Reviewing a minibinder for a bacterial PTS EIIA type-2 domain

The starting design is a helical minibinder of 64 residues that lies across helices and loops of its target, a bacterial PTS EIIA type-2 domain-containing protein. Every structure and binding outcome described here is computed rather than measured.

Target sequence: MKDTRLAACFESALFIPDLQATAARQALKEMVECLFESGRIKDKGLVLEMLTRRESLGSTGIGKGIAIPHGRSLAAPELSIVFARSAEGIDFDALDKKPVYLFFLIVAPPHDRSNIYLPVLGKIVERVKEARIRSKLMKVESFEELKKVFFPDE

Starting design: MEEFVKEFIEKNPEVFEKYNISIFPYYYNKLKDPEKRKKLFEELKKDPEKTMKELEEKFLKLDE

Modelled complex:
């Protein structure tokens, strides 16, 4: 039950089951557009610029087909998550130099008043470290299935 | 995660933007012994680059 605030963040996450992007910047742009169209951010240009600068400092592709693009922006009134999947994989300059298939984009306000930013990042890593979970994520067909993978004991 | 750890990370974003800081909360929270958690945090404070590189390597070597 200690995950109630964390579960709420994932409850409002956006889901892109089939990224159309074939390149890293296009993938970030597609996810940021989703945030903007859904009313989660005030300025897609500002957020995309922030994410691009963050990636240039060191790829958020942590290996095993996973990337966790993240950062803070004044254009984000509250923490938002986009889960996105690429069946073909995208060259994201990951630590293991392999394509990325699963993206968890997190944009948060400059100050984490709810103290949820680091816990969200940690929960994603906790779930995706297991090959079985990554395989399930490649197969989910709805947001409800995605949530059950992250919080199976609901 | 203890408030002083969260504050350190938030107040030093430039130090961590080169590394996948997302991995640190996972490893920190996985340690159940408070003394081991304290040790990991002190290592992070002393040498963030070395600590984060070690955690990144450990993550890549997980057998799944």
């Amino acid at each position: 039950m200690k995950d109630t605030r964390l579960a709420a963040c994932f409850e409002s996450a956006l889901f892109i089951p089939d990224l159309q992007a074939t390149a890293a910047r296009q993938a970030l742009k597609e996810m940021v557009e989703c945030l903007f169209e859904s009313g989660r951010i005030k300025d897609k240009g500002l957020v995309l610029e922030m994410l691009t600068r963050r990636e240039s400092l060191g790829s958020t592709g942590i290996g095993k087909g996973i990337a966790i693009p993240h950062g803070r922006s004044l254009a984000a009134p509250e923490l938002s998550i986009v889960f996105a999947r690429s069946a073909e994989g995208i060259d994201f300059d990951a630590l293991d130099k392999k394509p990325v298939y699963l993206f968890f984009l997190i944009v948060a306000p400059p100050h984490d008043r709810s103290n949820i930013y680091l816990p969200v990042l940690g929960k994603i890593v906790e779930r995706v470290k297991e090959a079985r979970i990554r395989s399930k994520l490649m197969k989910v067909e709805s947001f409800e299935e995605l949530k059950k993978v992250f919080f199976p004991d609901e | 995660m203890e408030e002083f750890v969260k504050e350190f990370i938030e107040k030093n974003p430039e130090v961590f933007e080169k590394y996948n800081i997302s991995i640190f909360p996972y490893y920190y929270n996985k340690l159940k012994d408070p003394e081991k958690r304290k040790k990991l945090f002190e290592e992070l404070k002393k040498d963030p680059e070395k600590t984060m590189k070690e955690l990144e390597e450990k993550f890549l070597k997980l057998d799944e």

The binder's Lys6, Ile9 and Pro25 gather around target Leu118, while its Glu17 and Tyr19 offer backbone hydrogen bonds to target Arg54. On the third helix, Ile23 meets target Ile62, and Tyr26 lies against target Val125, Glu126 and Lys129. The fifth helix brings Phe59 to target Ile62 and Val125, places Glu56 and Leu60 on target Leu95, and hydrogen bonds through its backbone to target Lys64. Each candidate mutates the working design, meaning the best binder so far, and is compared with it.

The first candidate combines Met1 to Leu with Glu17 to Gln, and is predicted to associate less readily than the starting design. Met1 only grazes target Leu118, whereas Glu17, on the second helix, rests on target Leu57 beside Arg54. Losing a negative charge near that arginine may matter, but the variant has no reliable placement and the two mutations cannot be separated.

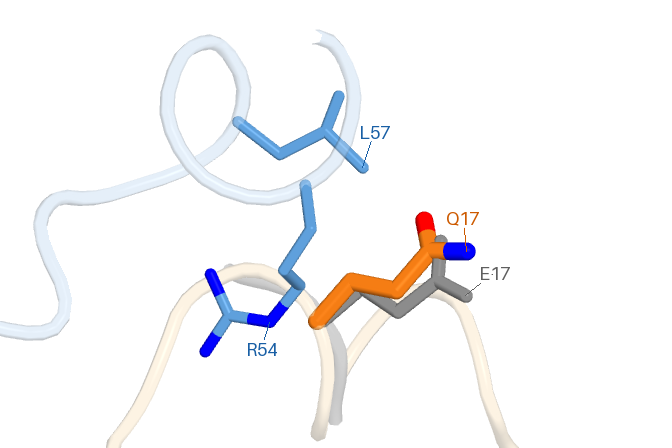
Glu17 to Gln, overlaid on the earlier pose by target Arg54 and Leu57, with the old side chain gray, the new one orange and target residues blue. Here and below, any dashes link polar atoms that lie close in one sampled model; only those that persist from model to model count as bonds in the text.

Carrying Glu17 to Arg and Leu60 to Asn, the binder is expected to attach far less firmly. Arginine would bring a like charge toward target Arg54, and asparagine would replace a nonpolar contact with target Leu95 by a polar group. Either could hurt, though the model finds no dependable pose to inspect.

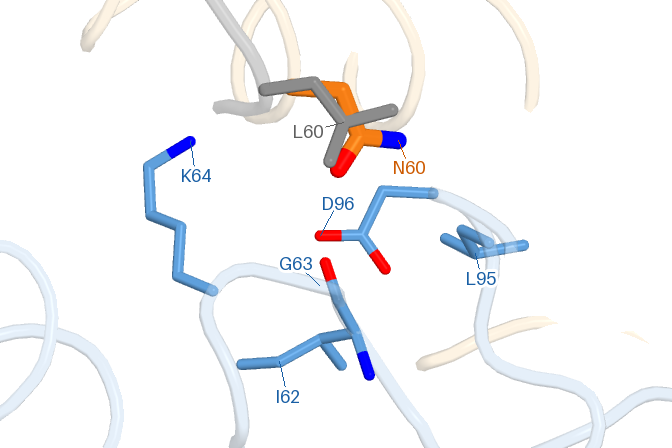
Leu60 to Asn beside target Ile62, Lys64, Leu95 and Asp96.

Relative to the working design, Glu56 to Leu, Phe59 to Leu and Leu62 to Ala together seem to strongly disfavor complex formation in the model. The original Phe59 spans target Ile62, Lys64, Val125 and Lys129, with the binder's Leu62 also on Lys129 and its Glu56 on Leu95. Smaller side chains at 59 and 62 plausibly leave this surface underfilled, but the variant's position is uncertain. The starting design stays in place.

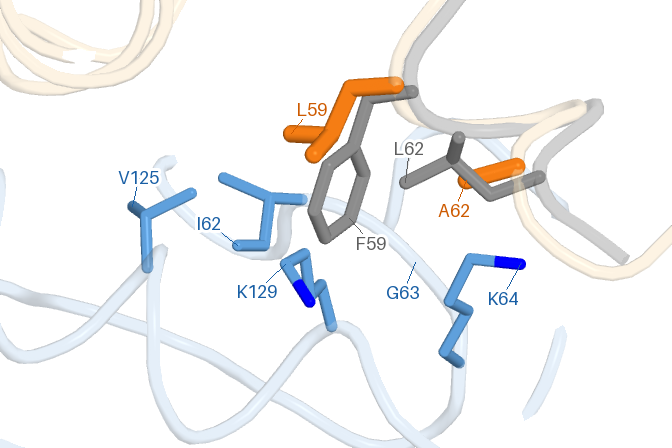
Phe59 to Leu and Leu62 to Ala, overlaid on the earlier pose near target Ile62, Lys64, Val125 and Lys129.

The next candidate, Ile9 to Tyr with Ile21 to Asp, is predicted to associate more readily. Tyr9 keeps the first helix on target Leu118. On the third helix, Ile21 hardly reaches target His70, whereas Asp21 hydrogen bonds to it and forms a salt bridge with target Arg54, so a carboxylate appears to suit this polar site. The binder's Met1 and Lys6 also gain hydrogen bonds, to target Asn115 and the Asp112 backbone respectively. The credit belongs to the pair, and both mutations enter the working design.

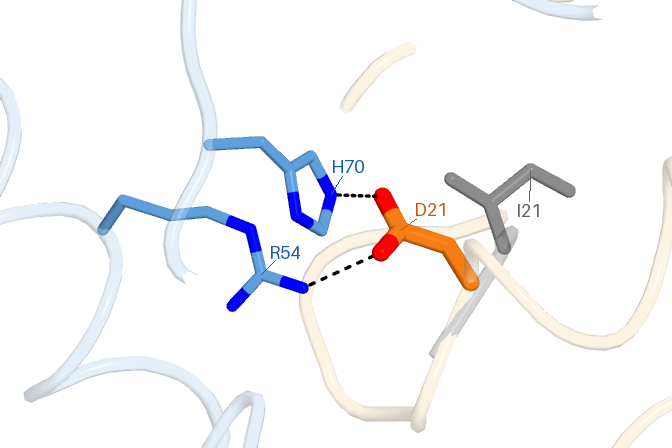
Ile21 to Asp with target Arg54 and His70.

With Glu10 to Gly, the binder is expected to attach much less firmly. In the working design, Glu10 reaches from the first helix to form a salt bridge with target Arg72 and a hydrogen bond to the backbone of target Asp112. Glycine makes no lasting contact, and the new hydrogen bonds from Met1 and Lys6 disappear too. Because glycine is a poor helix former, the wider loss may reflect a loosened helix.

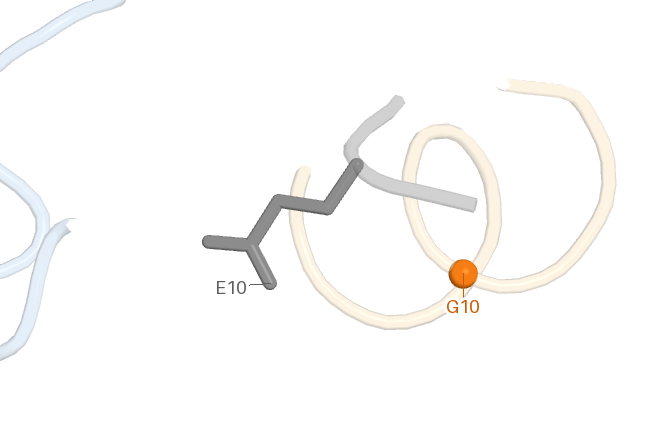
Glu10 to Gly, with the earlier binder overlaid on the new pose and no target residue near enough to draw.

Glu17 to Ile with Asn29 to Phe is computed to strongly disfavor complex formation. Phe29 settles on target Leu118 and Pro119, where asparagine only brushes the proline. Ile17 keeps target Leu57 but gives up the glutamate's contacts with target Arg54 and Gly58, and the binder's Glu10 and Asn20 lose hydrogen bonds to the target backbone. These losses may outweigh the added packing, and the pair is set aside.

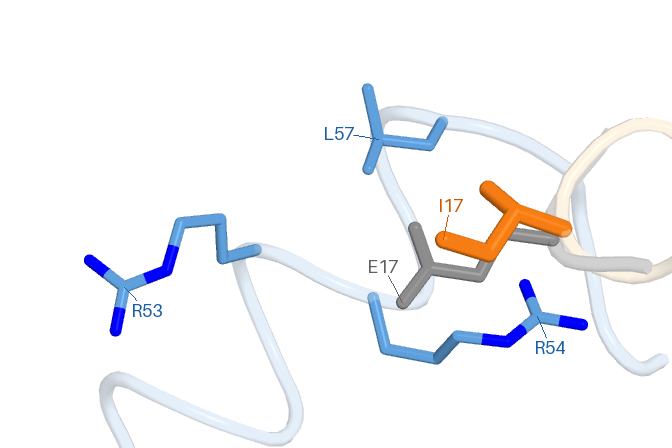
Glu17 to Ile near target Arg53, Arg54 and Leu57.

The Phe16 to Glu variant is predicted to associate far less readily than the working design, and has no trustworthy pose. Phe16, on the second helix, makes only glancing contact with target Arg54, so its contacts do not explain the result. The ring may instead support the binder's own fold.

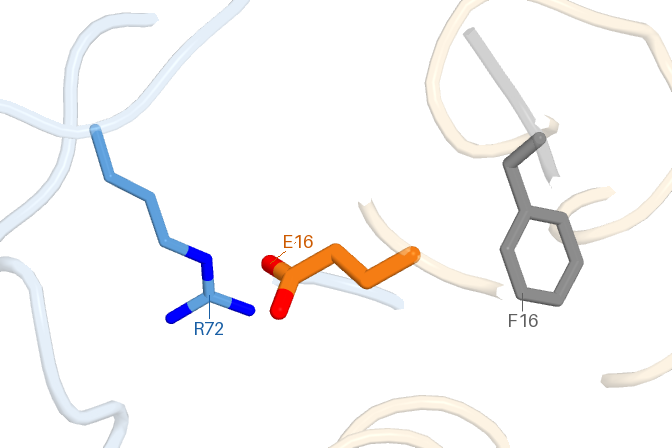
Phe16 to Glu, overlaid on the earlier pose, with target Arg72.

Given Tyr26 to Phe and Leu60 to Lys, the binder is expected to hold on much less firmly. Tyr26 covers target Gly122, Val125, Glu126 and Lys129, a partly charged surface that may suit its hydroxyl. Lysine at 60 would put a charge against the nonpolar target Leu95. The variant cannot be placed with confidence, leaving both explanations open.

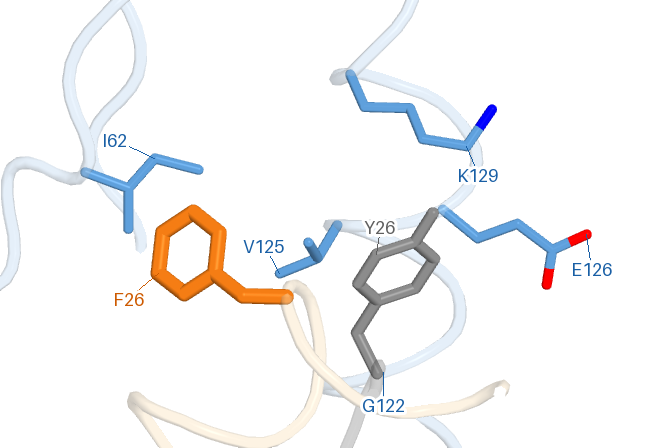
Tyr26 to Phe, overlaid on the earlier pose by target Gly122, Val125, Glu126 and Lys129.

Compared with the working design, Glu56 to Met, Leu60 to Tyr and Leu62 to Asn appear to disfavor the modelled complex. Tyr60 keeps target Leu95 and adds packing and a hydrogen bond at target Ile62. However, Met56 and Asn62 scarcely reach target Leu95 and Lys129, on which their predecessors rest, and the binder's Glu17, Tyr19 and Asn20 each lose a hydrogen bond. The local gain seems too small to cover these losses.

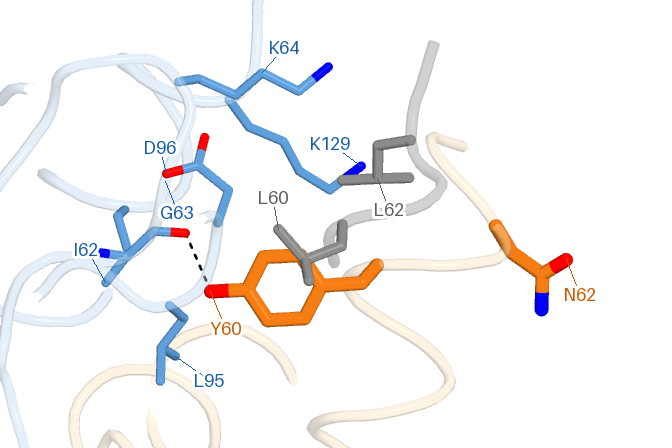
Leu60 to Tyr and Leu62 to Asn among target Ile62, Lys64, Leu95 and Lys129.

Leu60 to Ile, made alone, gives a variant predicted to associate far less readily, with no well-defined pose. Isoleucine matches leucine in size and nonpolar character but branches next to the backbone, which may spoil the fit against target Leu95 or disturb the fifth helix. The working design keeps Leu60.

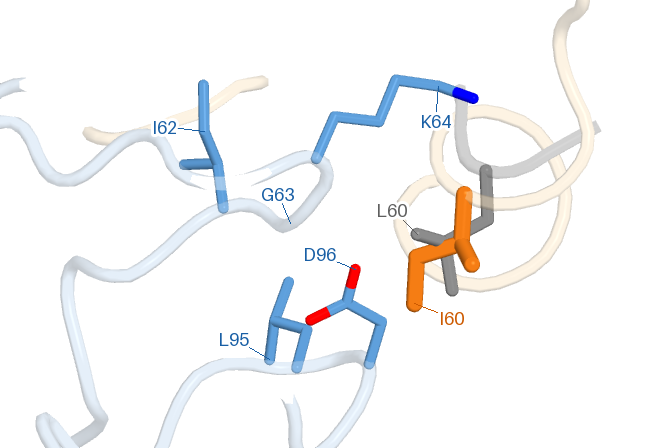
Leu60 to Ile beside target Ile62, Lys64, Leu95 and Asp96.

Carrying Val5 to Ile, Glu17 to Ile and Pro25 to Met, the binder is expected to attach more firmly. Position 5 has no stable target contact with either residue. Ile17 loses the glutamate's backbone hydrogen bonds but this time packs on both target Arg54 and Leu57, while the binder's Phe16 picks up a backbone bond to Arg54. Met25 stays on target Leu118, and replacing proline may steady the third helix. Tyr9 also gains target Tyr117, though some other contacts near the binder's N terminus lapse. No mutation is isolated here, and all three are carried forward.

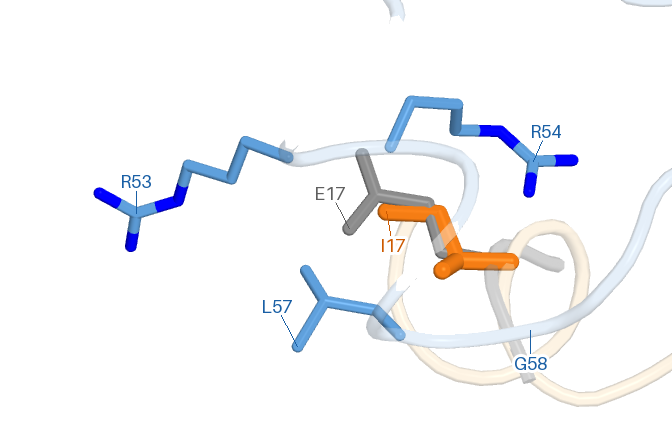
Glu17 to Ile with target Arg53, Arg54, Leu57 and Gly58.

Ile23 to Val, Tyr26 to Trp and Glu56 to Arg together are computed to work strongly against complex formation. Each new residue keeps its predecessor's partners: Val23 meets target Ile62, Arg56 meets target Leu95, and Trp26 even adds a hydrogen bond to target Glu126. Elsewhere the binder's Asn20 gains contacts, but its Phe16, Ser22 and Leu60 let go of target Arg54, Leu121 and Leu95 respectively. The altered side chains may shift how the whole binder sits.

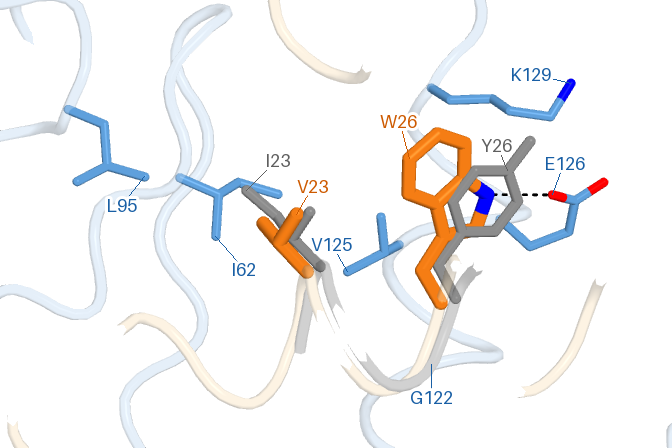
Tyr26 to Trp and Ile23 to Val near target Ile62, Val125, Glu126 and Lys129.

The Asp21 to Gln variant is predicted to associate much less readily. Glutamine keeps the hydrogen bond to target His70 and reaches target Leu118 and Leu121, but being neutral it cannot form the salt bridge with target Arg54. The binder's Glu10 also parts from target Arg72, and its Tyr9 from target Tyr117. This single change suggests that extra packing is a poor substitute for the aspartate's charge.

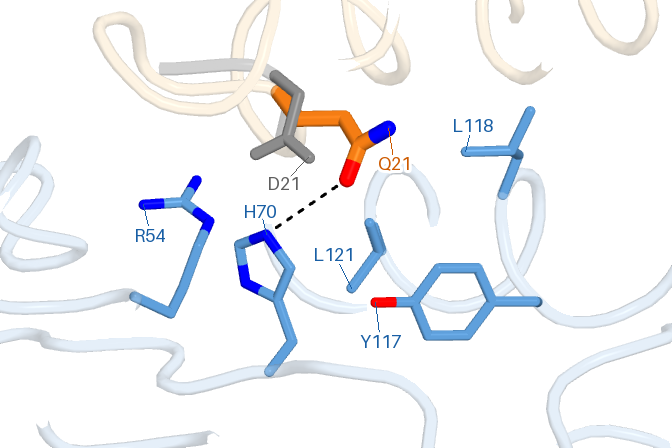
Asp21 to Gln among target Arg54, His70, Leu118 and Leu121.

With Met1 to Tyr, Tyr9 to His and Phe16 to Leu, the binder is expected to attach far less firmly. None of the new residues holds a lasting contact, so Met1's packing on target Leu118 and Pro119, Tyr9's on target Tyr117 and Leu118, and Phe16's backbone bond to target Arg54 all vanish. The first two helices seem to lose their grip, although the responsible mutation is unclear.

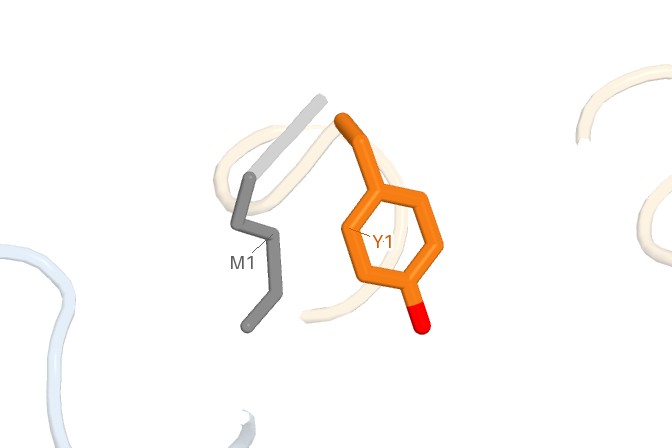
Met1 to Tyr, with the earlier binder overlaid on the new pose and no target residue within drawing range.

Relative to the working design, Asn29 to Phe on its own seems to favor complex formation in the model. Asparagine merely skims target Leu118, Pro119, Gly122 and Lys123, whereas the ring packs on Leu118 and Pro119, which the binder's Met1 now leaves. An aromatic side chain on a helix probably covers this nonpolar patch better than a flexible terminus can. Phe29 joins the working design, and its earlier showing alongside Ile17 suggests that the surrounding sequence matters.

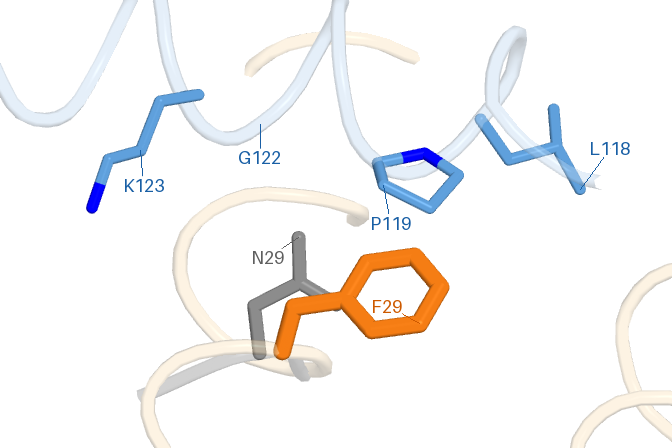
Asn29 to Phe with target Leu118, Pro119, Gly122 and Lys123.

Asp21 to Arg yields a variant predicted to associate far less readily. Arginine packs on target His70, Leu118 and Leu121, but loses the hydrogen bond to His70 and sets a positive charge beside target Arg54, probably turning attraction into repulsion. The binder's Lys6, Glu10 and Met25 lose contacts as well.

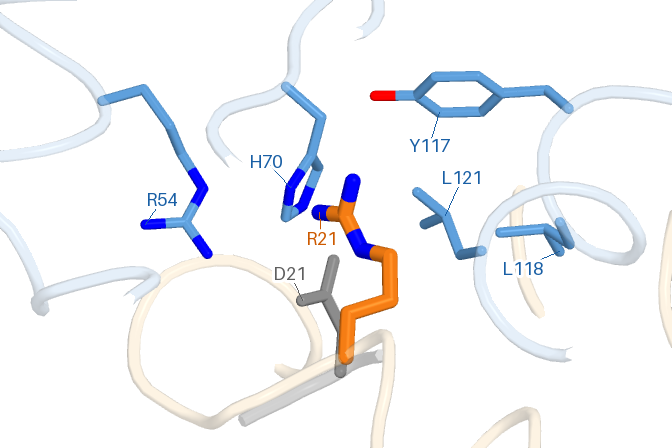
Asp21 to Arg among target Arg54, His70, Leu118 and Leu121.

Carrying Glu10 to Ala, the binder is expected to attach about as firmly as before. The salt bridge with target Arg72 goes and nothing replaces it, so it appears dispensable here. Alanine favors helices, which supports the idea that glycine's cost came from the backbone, although glycine was tried in an earlier design. With no gain, Glu10 stays.

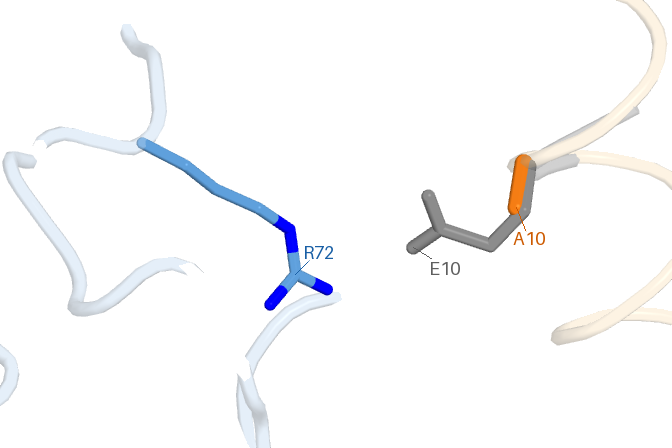
Glu10 to Ala opposite target Arg72.

Tyr9 to Leu with Asp21 to Asn is computed to strongly disfavor complex formation. Leu9 keeps target Leu118 but misses Tyr117. Asn21, close to aspartate in shape, still hydrogen bonds to target His70 but forfeits the salt bridge with Arg54. New backbone bonds from the binder's Ile17 and Tyr19 to that arginine do not compensate. The result fits a need for charge at 21, though Leu9 may contribute.

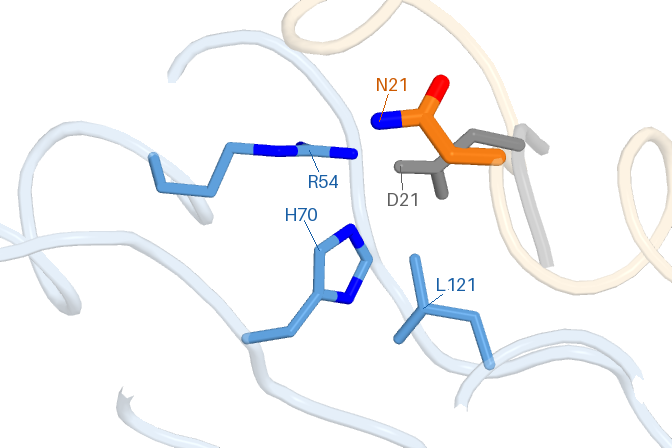
Asp21 to Asn with target Arg54, His70 and Leu121.

The variant with Asp21 to Glu and Ile23 to Val is predicted to associate much less readily. Glu21 preserves the bonds to target Arg54 and His70 and adds packing on target Leu121, while Val23 remains on target Ile62, so the contacts do not explain the drop. The longer acid may fit awkwardly, or the smaller valine, also present in an earlier unfavorable candidate, may pack too loosely.

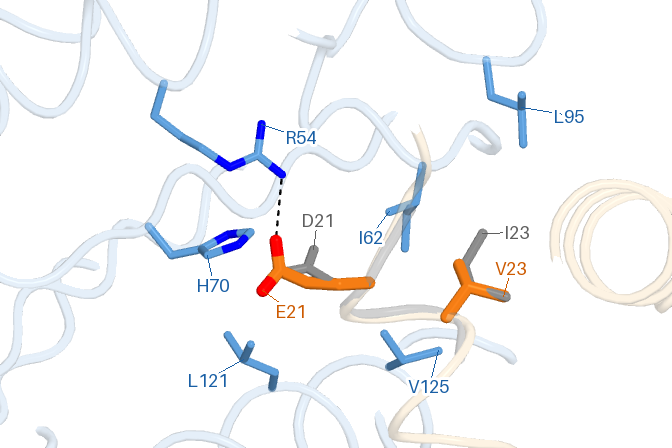
Asp21 to Glu and Ile23 to Val near target Arg54, Ile62, His70 and Leu121.

The best design overall carries Val5 to Ile, Ile9 to Tyr, Glu17 to Ile, Ile21 to Asp, Pro25 to Met and Asn29 to Phe. It is predicted to bind far better than the starting design, through a confidently modelled interface.

Final design: MEEFIKEFYEKNPEVFIKYNDSIFMYYYFKLKDPEKRKKLFEELKKDPEKTMKELEEKFLKLDE

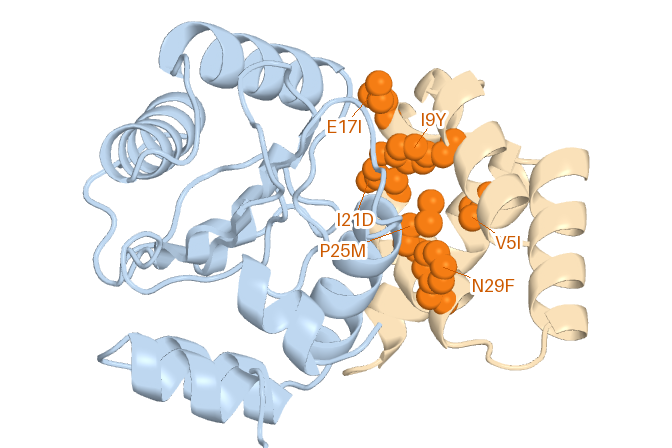
The whole final complex, with the target pale blue, the binder pale orange and side chains that differ from the start as orange spheres.

For this target, the predictions favor a short acid, aspartate, at binder position 21, facing target Arg54 and His70. They also favor generous nonpolar cover around target Leu118, with Tyr9 extending to Tyr117, Met25 to Leu121 and Phe29 to Pro119. Of those three, only Phe29 is shown to help by itself. The binder's Ile17 rests on target Arg54 and Leu57, though its value depends on the accompanying mutations.

On the other side of the interface, the predictions favor keeping the binder's Leu60 on target Leu95 and, on evidence only from combined mutations, Ile23 on target Ile62 and the aromatic Tyr26 and Phe59 over target Val125 and Lys129. They argue against neutral or positive residues at binder position 21, isoleucine at 60, glutamate in place of Phe16, and glycine at 10, where alanine is tolerated. A new local contact is worth little in these models when established ones are lost elsewhere.